# A minibinder for a PTS EIIA domain

A tyrosine stands on a helix at the heart of this binding site, with aliphatic side chains around it and basic residues nearby. It belongs to our target, a PTS EIIA type-2 domain-containing protein from Liquorilactobacillus. Every structure here is modeled, so each effect on binding is a prediction rather than a measurement.

Target sequence: MKKIILWEPTFINTKKKELINDVVDYLLKKNLIYSCDEVAKAINYRESLNSTIIAHNLAAPHAKSGAIRQTILLFIKLKEGEFVTDWTENDKSIDRFIFTLIPEKCSLNDLQALKNFYIHLSKNNVMQLFCRGKKDEIRKLLWDEGD

Starting binder, 94 residues: GSEEFFEEVIRAIERRFEEAREKIKDEELYEILEEFKDAYIERIRALYEKLKKNFDDVELSPDDEPLYDSLAEEFFREALRLFNVFRDILLMLQ

The binder presents its second and third helices to the site around that tyrosine, Y118. Mutations always refer to the binder, and each design is compared with the parent sequence, the best one so far.

## Around the target's tyrosine and strands

Binder R43 lies against the target's like-charged K123, while L90 only grazes target L111. Would R43→A/L90→K outcompete the parent sequence? No, it is predicted to lose badly. A43 touches target N124, K90 finds no steady partner, and binder I32, F36 and A39 each lose a contact with the target helix. That loosening may outweigh any relief of repulsion, though we cannot say which mutation causes it.

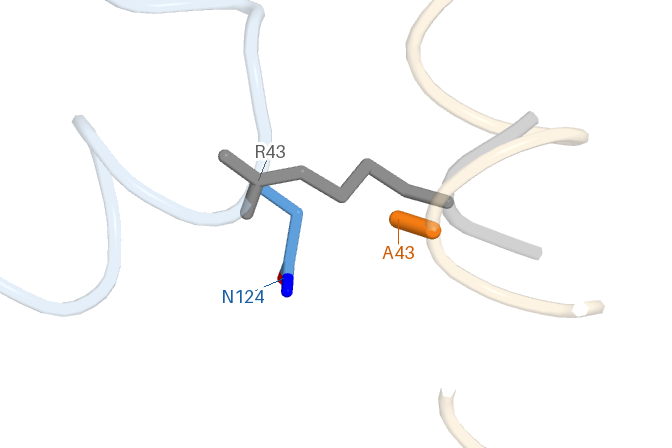
R43→A near target N124, with the old binder laid onto the new pose; old side chains are gray, new ones orange and target residues blue. The close-ups each come from a single predicted structure, whose polar contacts are dashed; the description keeps to bonds found in a majority of the models.

Binder F86 rests on target L114, K115 and Y118, and D88 forms a salt bridge with target R46. With F86→V/D88→R, does the binder hold on any differently? Yes, its modeled hold is much weaker. V86 keeps only Y118, and R88 touches N50 but brings positive charge close to R46. Lost packing and repulsion could both contribute.

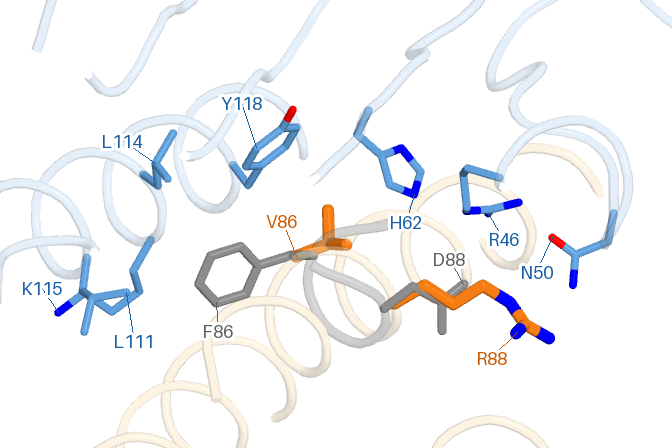
F86→V/D88→R with target R46, N50, L114, K115 and Y118.

Binder I89 nestles among target H62, T100, I102 and Y118, and L93 touches L111. Is I89→D/L93→Y a better binder? No, it is predicted to be far poorer. No reliable pose emerges, so we have no new contacts to read. Burying a carboxylate is generally costly, but the larger tyrosine may also fit badly.

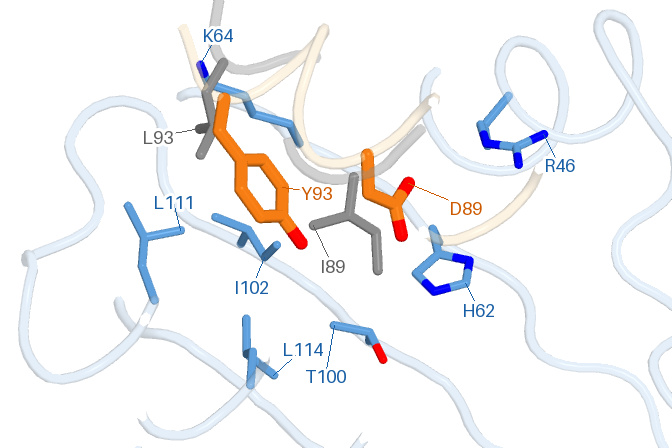
I89→D/L93→Y with target H62, T100, I102 and L111.

Binder M92 lies along target H62, A63 and K64, with a backbone hydrogen bond to K64. Does M92→F make the binder less sticky? Yes, much less, by prediction. F92 keeps all those contacts and adds R46, so the contacts do not explain the loss. Perhaps this strand surface suits flexible methionine better than a rigid ring.

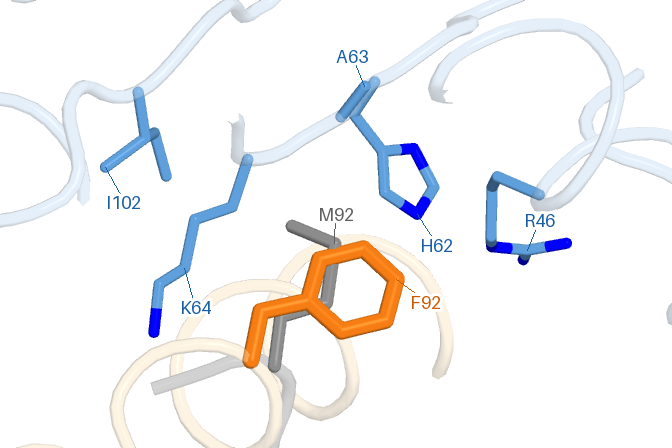
M92→F with target R46, H62, A63 and K64.

Binder I32 sits against target L111 and K115, and D88 pairs with R46. Will I32→V/D88→G let the binder engage more strongly? No, we expect weaker engagement. V32 keeps both partners, whereas G88 loses the salt bridge and only brushes H62. Glycine also tends to destabilize helices, making it the likelier culprit, although neither mutation is tested alone.

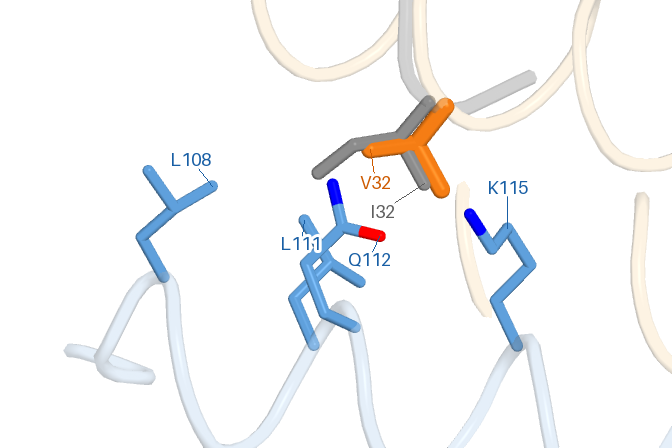
I32→V with target L108, L111, Q112 and K115.

Binder R43 is beside target K123, and E78 touches target A55. Does R43→F/E78→K sacrifice binding strength? Yes, the predicted sacrifice is large. F43 lies on S122 and K123, while K78 gives up A55 and approaches the target's K92. Removing one like-charge pairing while creating another may be part of the problem.

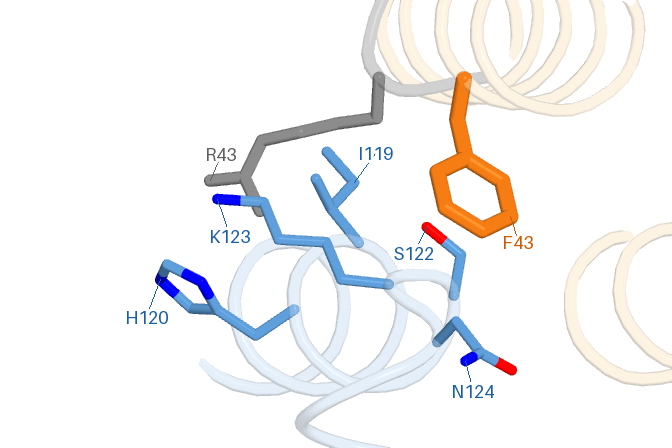
R43→F with target I119, S122, K123 and N124.

Binder E35 makes a salt bridge to target K115, and I89 fills the space between Y118 and the strands. Would E35→D/I89→T outcompete the parent sequence? No, it would plausibly lose by a wide margin. D35 preserves the bridge, but T89 only skims H62, I102 and Y118. A smaller, more polar residue probably underfills this space, though aspartate may share the blame.

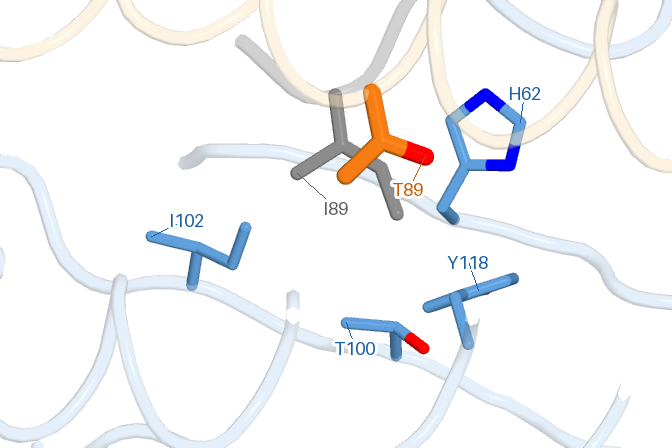
I89→T with target H62, T100, I102 and Y118.

## The target helix and the neighboring loop

Binder F36 covers target K115, Y118 and I119. If we swap in F36→Y, does the hold change? Yes, the binder is predicted to hold on better. Y36 keeps the same partners, while binder L90 settles onto L111 and L93 onto C106. The hydroxyl has no evident new partner, so the gain may reflect a subtle reseating. This design becomes the parent sequence.

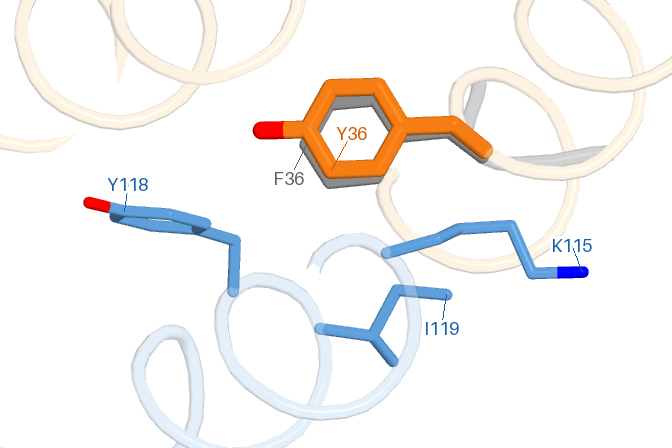
F36→Y with target K115, Y118 and I119.

Binder Y36 now covers that patch, and D88 still pairs with target R46. Is Y36→I/D88→Q a better binder? Yes, it is computed to be the better one. The pose shifts, and I36 touches K115 and I119 but leaves Y118, whose backbone now accepts a hydrogen bond from binder Y40. Q88 trades the salt bridge for a hydrogen bond to the S51 backbone and contact with T52. A smaller hydrophobe and a neutral amide may together permit a better seating, but we cannot divide the credit. Both mutations enter the parent sequence.

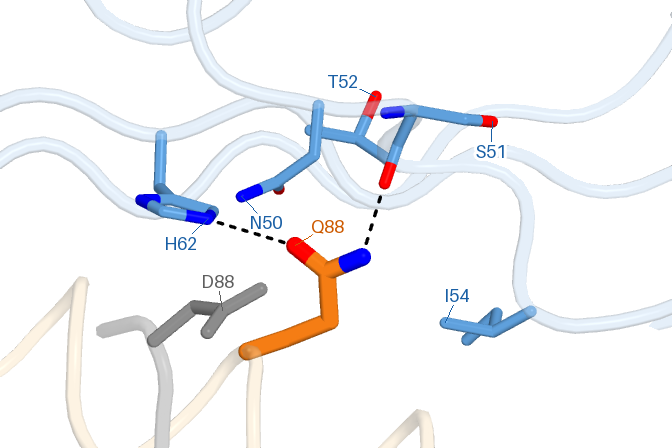
D88→Q with target N50, S51, T52 and H62, the old binder laid onto the new pose.

In this pose, binder R81 rests on target I54 and M127, and I89 on Y118. Does R81→F/I89→F make the binder less sticky? Yes, it is modeled as far less sticky. F81 keeps the same partners and F89 spreads across L114, K115 and Y118, but binder I36 loses K115 and L93 loses its backbone hydrogen bond to K64. The added bulk may displace neighboring contacts.

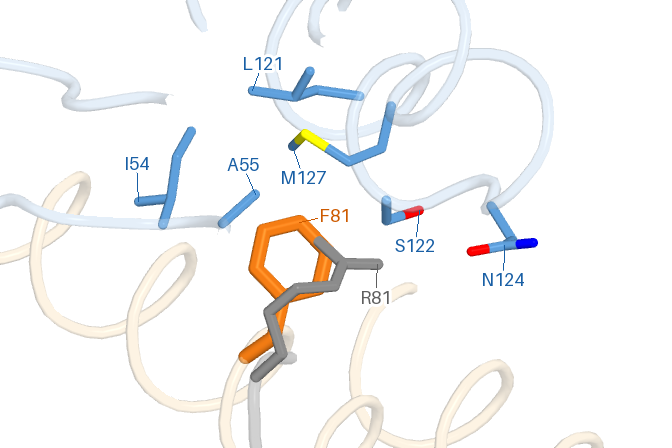
R81→F with target I54, A55, N124 and M127.

Binder R43 now leans on target S122. Will R43→T let the binder engage more strongly? No, less strongly, according to the prediction. T43 has no lasting contact and the pose moves, separating binder I32 from Q112, E78 from N124 and R81 from M127. Other contacts form, but the arginine seems to help steady the parent's arrangement.

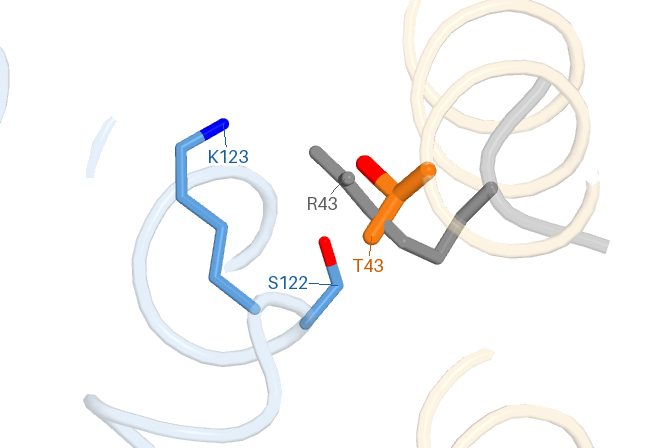
R43→T with target S122 and K123.

Binder E35 both lies against target K115 and pairs with its charge, while R81 touches I54 and M127. Does E35→D/R81→F sacrifice strength? Yes, predicted strength falls. D35 retains only the salt bridge. F81 extends to target A55, L58 and V126, yet binder I36 loses I119, E78 loses N124, and N84 loses its hydrogen bond to the I53 backbone. The ring's gains may not repay those losses.

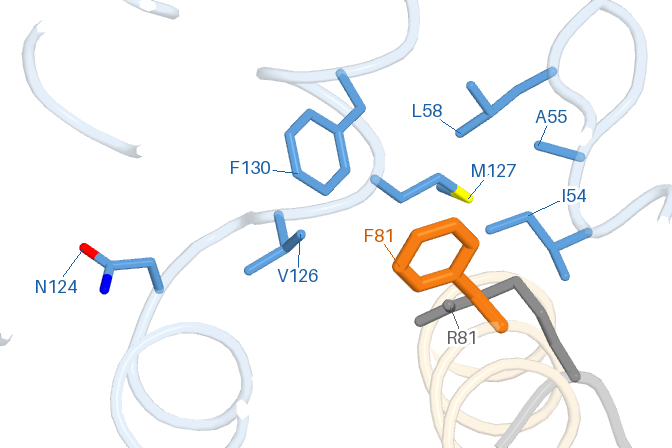
R81→F with target I54, A55, L58, V126 and M127.

Binder E35 and R43 meet the target helix at K115 and S122, respectively. Would E35→G/R43→M outcompete the parent sequence? No, we expect it to lose. The binder adopts a different pose, with G35 just grazing S122 and M43 lacking a stable partner. Removing both contacts probably leaves helix 2 less firmly positioned.

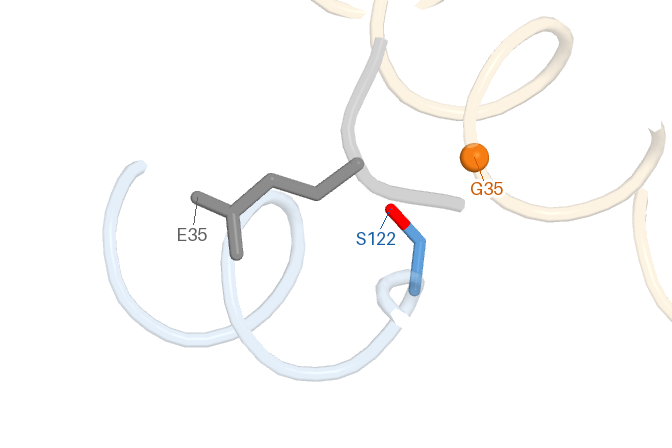
E35→G near target S122, the old binder laid onto the new pose.

Return to binder R81, resting on target I54 and M127. With R81→F alone, does the hold change? Yes, the modeled hold weakens. The ring again adds A55, L58 and V126, and the same contacts of binder I36, E78 and N84 disappear. Those losses therefore do not require E35→D. The steeper fall with R81→F/I89→F also suggests that phenylalanine at 89 carries its own cost.

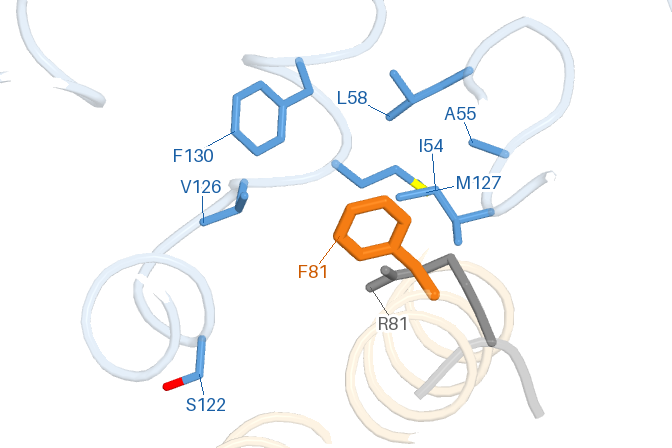
R81→F with target I54, A55, L58, V126 and M127.

Binder Y40 touches target Y118 and S122 and donates a hydrogen bond to the Y118 backbone. Is Y40→F a better binder? No, it is predicted to be poorer. F40 keeps only S122, which binder R43 no longer touches. Since the mutation removes just the hydroxyl, that hydrogen bond probably helps hold the ring in place.

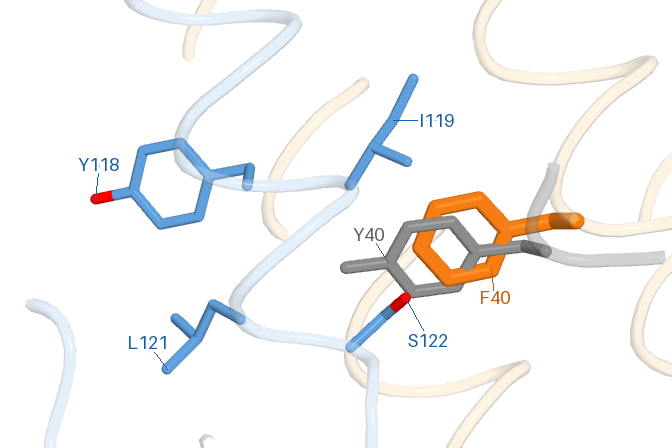
Y40→F with target Y118, I119, L121 and S122.

Binder I32 is tucked against target L111, Q112 and K115. Does I32→D make the binder less sticky? Yes, predicted stickiness drops sharply, and no trustworthy pose is found. A nearby lysine might seem to invite an acid, but this position probably needs hydrocarbon to cover L111 and the lysine's stem, as both isoleucine and valine can.

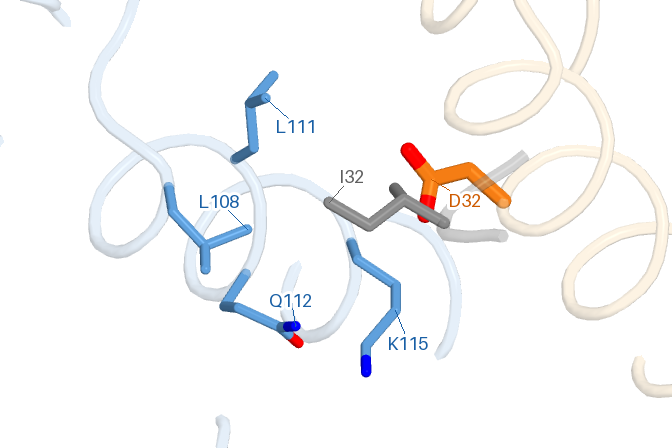
I32→D with target L108, L111, Q112 and K115, the variant laid onto the earlier design's pose.

## What the target wants

The best design overall comes from Y36→I/D88→Q, and differs from the start by F36→I/D88→Q. It is predicted to bind far better than the starting binder, with a confidently modeled interface.

Final sequence: GSEEFFEEVIRAIERRFEEAREKIKDEELYEILEEIKDAYIERIRALYEKLKKNFDDVELSPDDEPLYDSLAEEFFREALRLFNVFRQILLMLQ

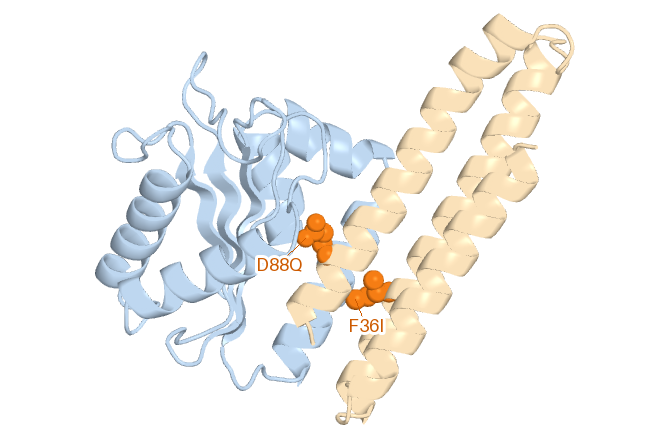
The final complex, with the target pale blue, the binder pale orange and side chains that differ from the start as orange spheres.

On binder helix 2, the predictions favor aliphatic side chains at 32 and 36 against target L111, K115 and I119. They favor tyrosine at 40 to reach the Y118 backbone, and keeping R43 beside S122. Glutamate at 35 complements K115, although that position is never changed alone.

On helix 3, they favor arginine at 81 against target I54 and M127, a medium-sized hydrophobe at 89 against Y118, and flexible methionine at 92 by H62. Glutamine at 88, in combination with I36, suits the loop at S51 and T52.

They disfavor an acid at 32 and phenylalanine at 40, 81 or 92. Evidence from paired mutations also cautions against polar or aromatic residues at 89, shrinking F86, glycine at 35 or 88, and positive charges near target R46 or K92. Above all, extra contacts at one position do not guarantee better predicted binding, so check what happens along the rest of both helices.